Target, a histidine phosphatase family protein from Planctomycetota: MIEVMLIRPGSTTFDEEGRIKGALDIPLSLQGEAQSAALAEELASQQLDCLYVAPCDSAAQSASKISKLNGCRTKVLECLRNVDHGLWQGKLVADVKRCQPKVYRQFQEHPTDVCPPEGETVKEAYERITSAIERIRRKHRGGRIGMLVPQPMNAVVRVALVGGSLGDLWQSELDFGTFEVLKVSADTAAPVSELSSLPS

Starting binder, a 120-residue nanobody: EVQLVESGGGLVQPGGSLRLSCAASGFDIELYEMAWFRQAPGKEREFVAESEDPDFKAYGASVVGRFTMSRDDSKNTVYLQMNSLRAEDTAVYYCAAVDIDNPDDKFSYWGQGTLVTVSS

Predicted starting complex, target first:
């Protein structure tokens, strides 16, 4: 058994404007700075073996605030990079919903069936982290770690850790600068999920 | 006898580059998680980089985007390419290893280190 604190970084200006960020590297907004500072205070007393961090500015800035108060070692993992939404990146979600309602609904209801032009599928993003998740479970058996990952990659990581469904990827179950505590089996077998059961 | 030997350290100007090497003997690096750490005078030892396989490469926040870890299996050697060097990168750099099949989070083998000095 391993405990994973799945953490969403503070907001960026793209998040506040309702723009698709994907793999674009947008730093924290002023509000995101405040959210991340509050998050760091909340996590200061948590015992963390390690904080794994997505390789983007908002995640790095949030992680820096956390590690400064908590003292935990941080590790930036390239495989935690956000889902590349390709040519969707920079567009307003509201414009996609209005101008391309079928595409919007397909991503909302069947995200695994959609590949943004010049981007990657959520299945591809899931596949690039499976071996890393397995190694993390082995390395931190009986411990507690943080994983600081922006949405929608946050949902993909959640599914890789505990299984289940992605939910509506236009939304997020986690608010900016918050976390969810997951109890994760130390077994190497991947949990059952909508991503693990799909044909490649 | 297990041994890790670092080399390639030296004096470099800010903005410059260096490539460090760590030659391993007595074990096959393919079976190990290999890592780089550094320690500046008066500071705690800091994680720099690690590599277990193509999908698990991790970097410390202070070096990500500037440093790249790699390996050459035919020479049983790992490398650290350090670009855009800053004065804050001045430290003794250590190579470390732990057996992939060992669940212990502690690195079992350490080199003696190589000094990198970044100054104008």
């Amino acid at each position: 058994m391993i405990e994973v604190m799945l953490i969403r970084p503070g907001s960026t200006t793209f998040d506040e404007e309702g723009r698709i960020k994907g793999a674009l590297d947008i730093p924290l907004s002023l509000q995101g700075e405040a959210q991340s500072a509050a998050l760091a205070e909340e996590l200061a007393s948590q015992q963390l073996d390690c904080l794994y961090v997505a390789p983007c500015d908002s995640a790095a800035q949030s992680a820096s605030k956390i590690s400064k108060l908590n003292g935990c070692r941080t590790k930036v993992l390239e495989c935690l990079r956000n889902v590349d939404h390709g040519l969707w990146q920079g567009k307003l979600v509201a414009d996609v919903k209005r101008c391309q309602p079928k595409v919007y609904r397909q991503f909302q209801e069947h995200p695994t069936d959609v590949c943004p032009p010049e981007g990657e599928t959520v299945k591809e993003a899931y596949e690039r982290i499976t071996s890393a998740i397995e190694r993390i479970r082995r390395k931190h058996r009986g411990g507690r770690i943080g994983m600081l990952v922006p949405q929608p990659m946050n949902a993909v990581v959640r599914v890789a850790l505990v299984g289940g469904s992605l939910g509506d990827l236009w939304q997020s179950e986690l608010d900016f600068g918050t976390f969810e505590v997951l109890k994760v089996s130390a077994d190497t077998a991947a949990p059952v999920s909508e991503l693990s059961s799909l044909p490649s | 006898e297990v041994q890790l030997v670092e080399s390639g350290g030296g004096l470099v100007q800010p903005g410059g580059s260096l490539r460090l090497s760590c030659a391993a003997s007595g074990f096959d690096i393919e079976l190990y998680e290999m890592a780089w750490f550094r320690q500046a005078p008066g500071k705690e030892r800091e994680f720099v980089a690690e590599s277990e396989d193509p999908d698990f490469k991790a970097y410390g926040a202070s070096v990500v985007g500037r440093f790249t870890m790699s390996r050459d299996d035919s020479k049983n050697t790992v490398y650290l390419q350090m670009n855009s060097l800053r004065a804050e990168d001045t430290a003794v750099y250590y190579c470390a290893a732990v057996d992939i099949d060992n669940p212990d989070d502690k690195f079992s083998y350490w080199g003696q280190g190589t000094l990198v000095t970044v100054s104008s």

The site combined a basic helical stretch of the target (A132, R135, I136, R138, K139) with a strand and its adjoining residues (R73 to E78). In the starting model, binder E33, E50, E52 and D53 formed salt bridges with target K75, R135 and K139. Binder F56, in CDR2, lay against target L77, A132, R135 and I136, while binder Y59 made a backbone-to-backbone hydrogen bond with target V76. Numbering is sequential along each chain and follows no antibody scheme.

All structures and effects described here were computed by prediction, and none was measured. Each round made replacements in the parent sequence, the best binder up to that point.

## Round 1: position 56

F56P ranked far worse. The phenyl ring had rested on target L77, A132, R135 and I136, whereas the variant could not be placed reliably. Proline probably fell short of this largely nonpolar patch and may also have distorted CDR2.

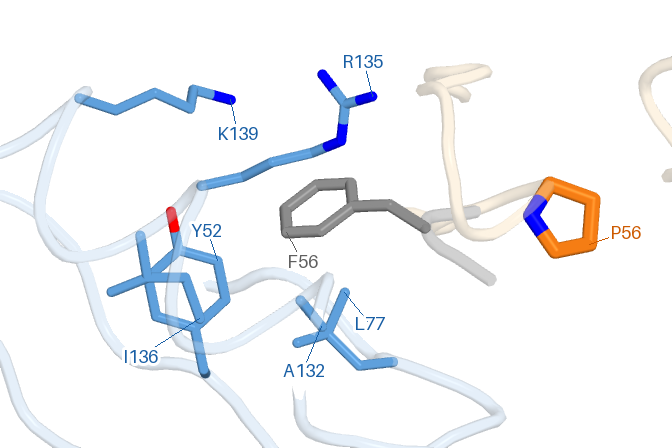
F56P overlaid on the parent's pose near target L77, A132, R135 and I136, with the old side chain gray, the new one orange and target residues blue. Each close-up shows one of several predicted models, with close polar atoms joined by dashes; the text counts only contacts that most of the models share.

## Round 2: position 33

With E33D, in CDR1, the modelled interface improved, and the variant became the parent sequence. Both acids formed a salt bridge with target K139, and binder E50 lost its packing against target K75. The shorter side chain may have held the charge with less flexibility, but the contacts did not explain the gain.

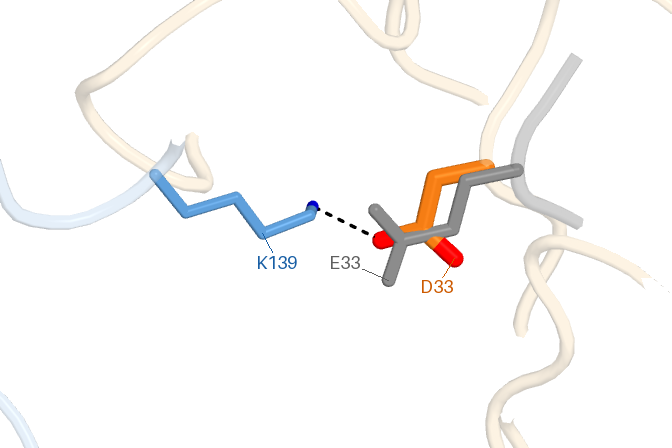
E33D beside target K139.

## Round 3: position 56

F56M weakened predicted binding. Methionine touched target L77, A132 and R135, just as phenylalanine did in the parent sequence. A flexible chain presumably covered this surface less well than a broad, rigid ring.

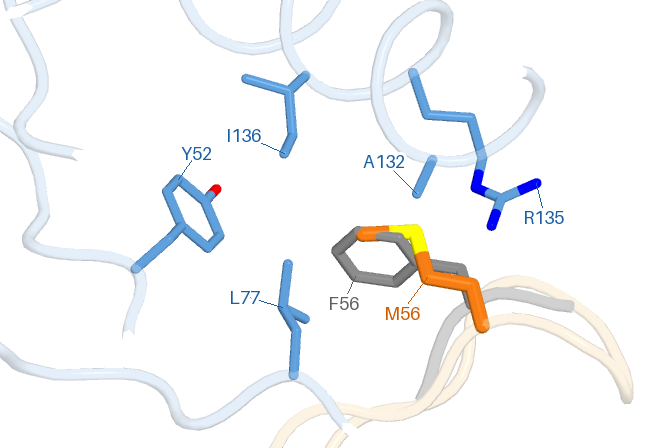
F56M with target L77, A132, R135 and I136.

## Round 4: positions 33 and 58

D33E and A58I together ranked far worse. No dependable binding pose emerged to preserve the D33 bridge to target K139 or the A58 packing on target K75. The starting binder had docked with E33, which pointed to isoleucine, perhaps too bulky near the backbone, as the cause of the lost pose.

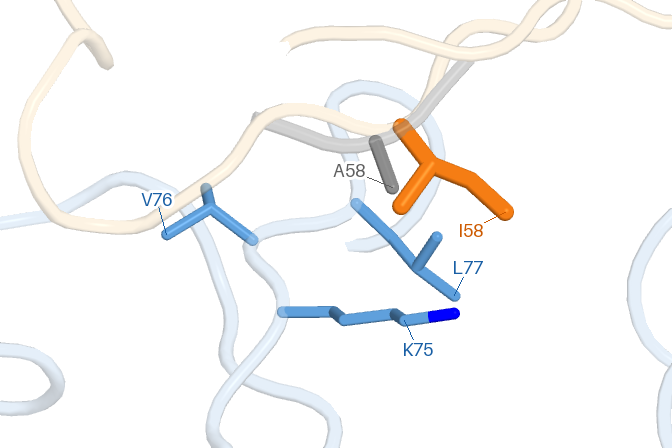
A58I near target K75, V76 and L77.

## Round 5: position 33

D33Q was computed to be unfavorable. The salt bridge to target K139 became a hydrogen bond, although binder E50 regained its packing on target K75. A neutral amide likely suited this basic surface less well than a carboxylate.

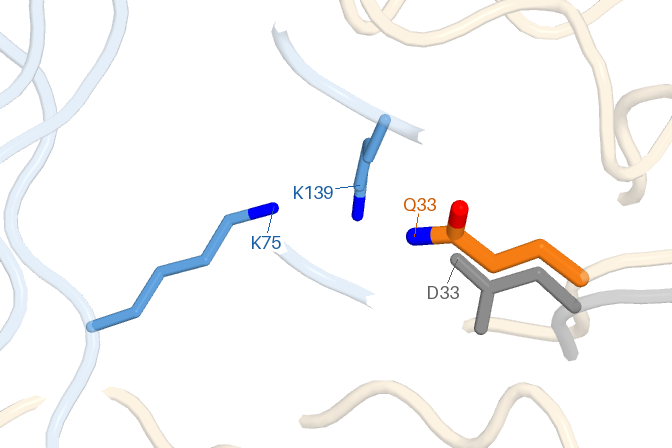
D33Q with target K75 and K139.

## Round 6: positions 57 and 59

Under K57G and Y59R, the modelled interface deteriorated sharply. K57 had only grazed target V76, L77 and E78, while Y59 had hydrogen-bonded to the V76 backbone and leaned on E78. The variant's placement was uncertain. Glycine may have loosened CDR2, or arginine may have fitted poorly, but the effects could not be separated.

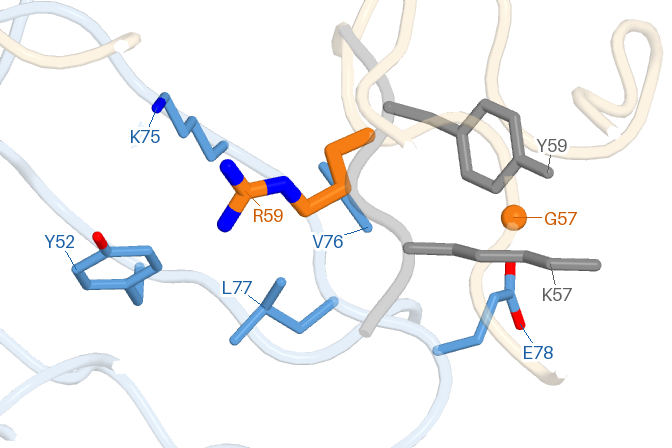
K57G and Y59R overlaid on the parent's pose along target K75 to E78.

## Round 7: position 56

Predicted binding was much weaker with F56E. The ring's contacts with target L77, A132 and R135 gave way to a model with no settled pose. Even with R135 nearby, a charge seemed a poor substitute for nonpolar surface here.

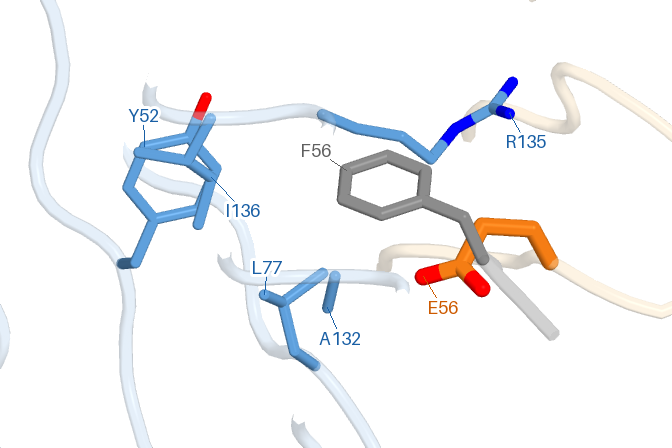
F56E among target L77, A132, R135 and I136.

## Round 8: positions 33 and 52

The pair D33E and E52R ranked far worse. Residue 33 still bridged to target K139. Binder E52 had paired with target R135, R138 and K139, whereas arginine put a positive charge against R135. Binder D105 also lost its bridges to target K75 and K139. Repulsion plausibly added to the cost of undoing round 2.

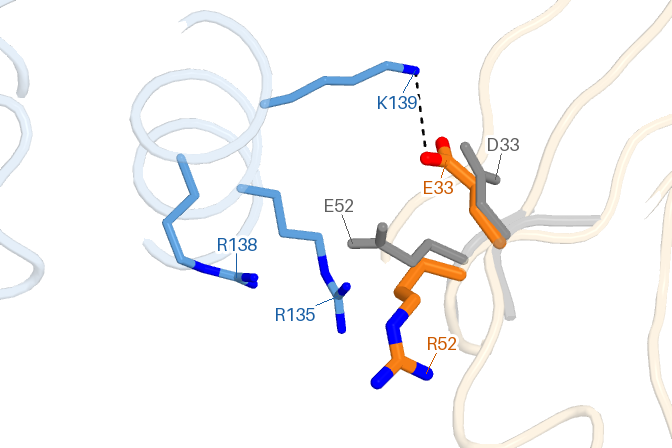
D33E and E52R facing target R135, R138 and K139.

## Round 9: position 59

Y59P proved strongly unfavorable in the computation. Tyrosine had provided the backbone bond to target V76 and packing on target E78, and without it no credible pose was found. Proline lacks an amide hydrogen and restricts the backbone, either of which could have disrupted pairing with the target strand.

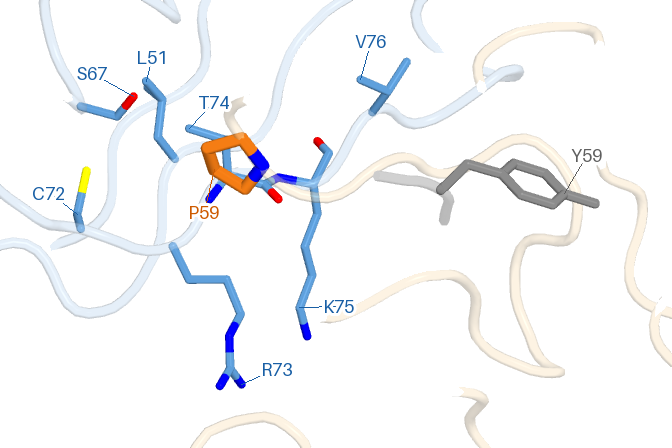
Y59P overlaid on the parent's pose beside target R73 to V76.

## Round 10: positions 33 and 103

D33H combined with P103L made predicted binding much weaker. Histidine hydrogen-bonded to target R135 in place of the salt bridge to K139. In CDR3, proline had brushed target R138, K139 and H140, whereas leucine packed on R135 and R138.

Binder K57 gained a backbone bond with target E78, but binder F47 left target R73 and binder E50 lost its bridge to target K139. This suggested a shifted binder, for which neither replacement could be singled out.

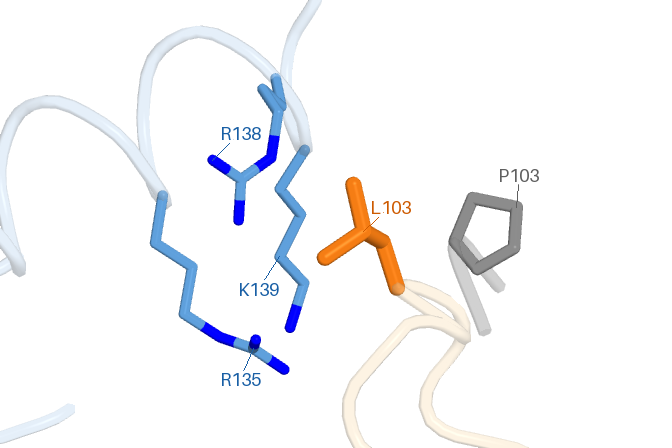
P103L near target R135, R138 and K139, with the parent overlaid on the variant's pose.

## Round 11: position 100

The modelled interface deteriorated with I100W. Isoleucine had made a backbone hydrogen bond to target R138, while tryptophan only skimmed R135 and R138. Binder D105 lost its bridges to target K75 and K139, so the large ring may have displaced CDR3.

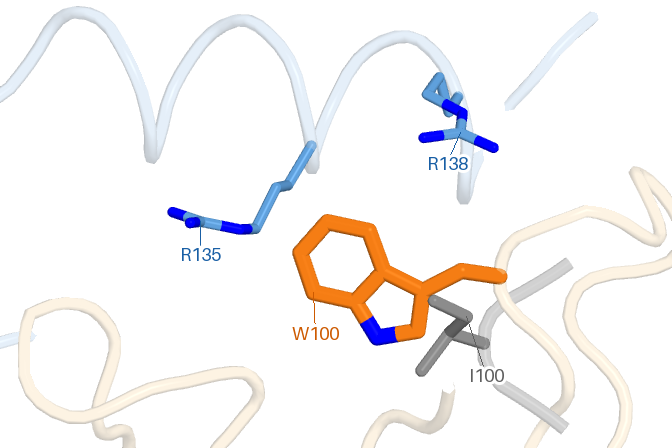
I100W next to target R135 and R138.

## Round 12: position 58

A58M ranked worse. Alanine had packed on target K75, and methionine also reached target Y52 and L77, so the wider contact did not account for the decline. Space may have been tight, with flexible methionine accommodated at a cost.

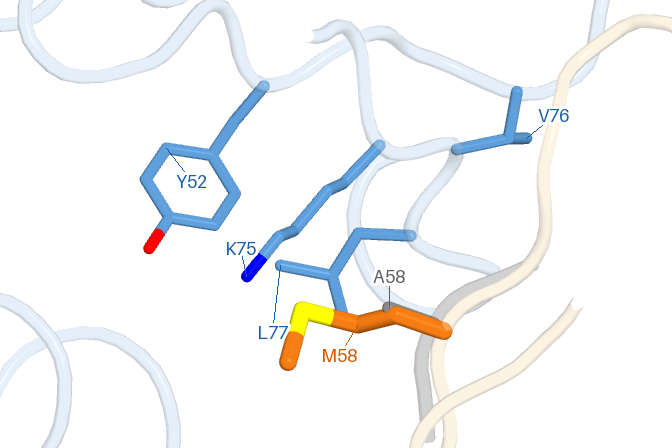
A58M with target Y52, K75, V76 and L77.

## Round 13: position 59

Predicted binding was weaker for Y59N. The backbone bond to target V76 survived, but the packing on target E78 disappeared. The aromatic side chain therefore appeared to contribute something beyond backbone pairing.

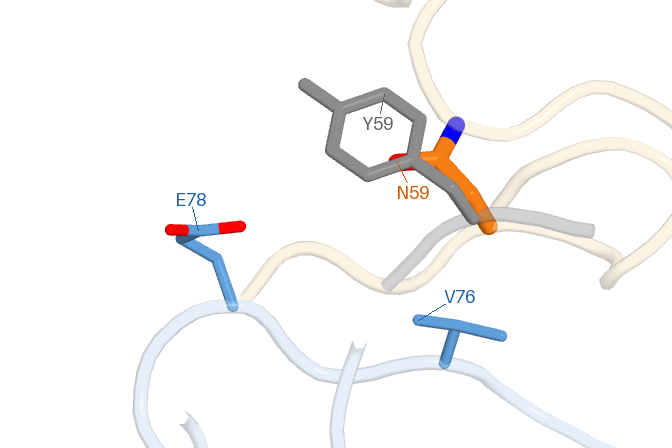
Y59N beside target V76 and E78.

## Round 14: positions 99 and 102

D99A with N102S was computed to be favorable, and both were carried into the parent sequence. Neither old residue had touched the target consistently, whereas both new ones made backbone hydrogen bonds to target K139. Binder D33, E50 and D105 all lost their salt bridges to that lysine. Smaller side chains may have let CDR3 settle closer, though neither replacement was tested alone.

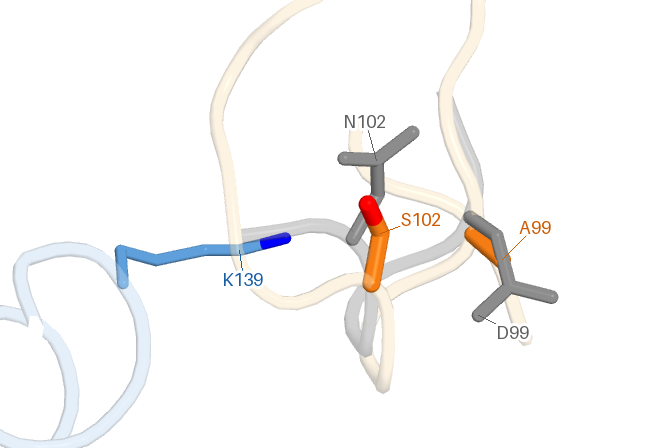
D99A and N102S around target K139.

## Round 15: position 58

A58L ranked far worse. Alanine had sat against target K75, but the leucine variant found no reliable pose. Together with isoleucine and methionine, this suggested a cramped position where branched side chains were hardest to fit.

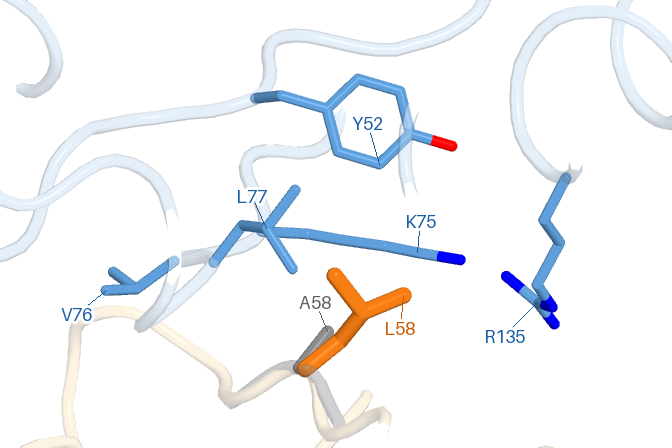
A58L near target Y52, K75, V76 and L77.

## Round 16: position 52

E52L strengthened predicted binding and was kept. Glutamate had packed on target R135 and bridged to R135 and R138. Leucine packed on R135 and K139 and made a backbone hydrogen bond to R135. Binder D33 and E50 recovered their bridges to target K139, and E50 packed on target K75 again as binder A58 lost that contact. Leucine probably suited the hydrocarbon stems of the basic residues, leaving neighboring acids to pair with their charged tips.

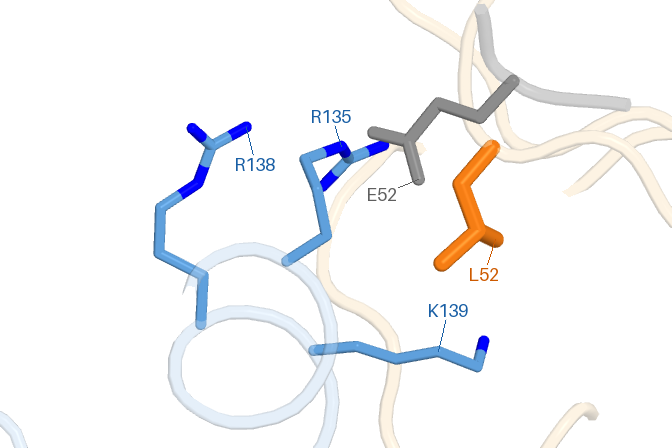
E52L with target R135, R138 and K139.

## The resulting binder

The best design overall: EVQLVESGGGLVQPGGSLRLSCAASGFDIELYDMAWFRQAPGKEREFVAESLDPDFKAYGASVVGRFTMSRDDSKNTVYLQMNSLRAEDTAVYYCAAVAIDSPDDKFSYWGQGTLVTVSS

It carried E33D, E52L, D99A and N102S, ranked far better than the starting binder, and had a confidently predicted interface.

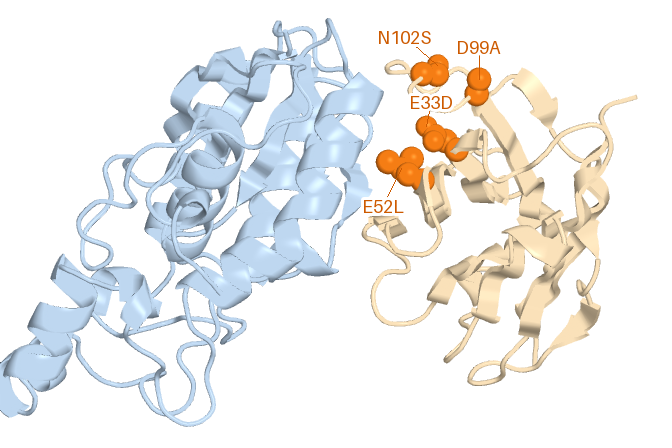
The final complex, with the target pale blue, the binder pale orange and the side chains that differ from the start as orange spheres.

## What the predictions favored

The predictions favored acids around the target's basic residues. In the final model, binder D33 paired with target K139, E50 with K75 and K139, D53 with R135, D101 with R138, and D105 with R73, K75 and K139. Of these, only position 33 was varied, and aspartate outranked both glutamate and glutamine. At binder position 52, however, leucine against target R135 and K139 was preferred to another acid.

They also favored phenylalanine at binder position 56 on the target's L77, A132, R135 and I136 patch, a small alanine at 58, and tyrosine at 59 with its backbone paired to target V76. Framework F37, F47 and V64 added untested packing along target R73 to V76. In CDR3, isoleucine at 100 and the small A99 and S102 pair were preferred, with the loop backbone bonding to target K139 and H140.

The choices to avoid, by these predictions, were proline at binder position 56 or 59, methionine or glutamate at 56, larger aliphatic side chains at 58, asparagine at 59, tryptophan at 100, and probably a positive charge at 52 facing target R135.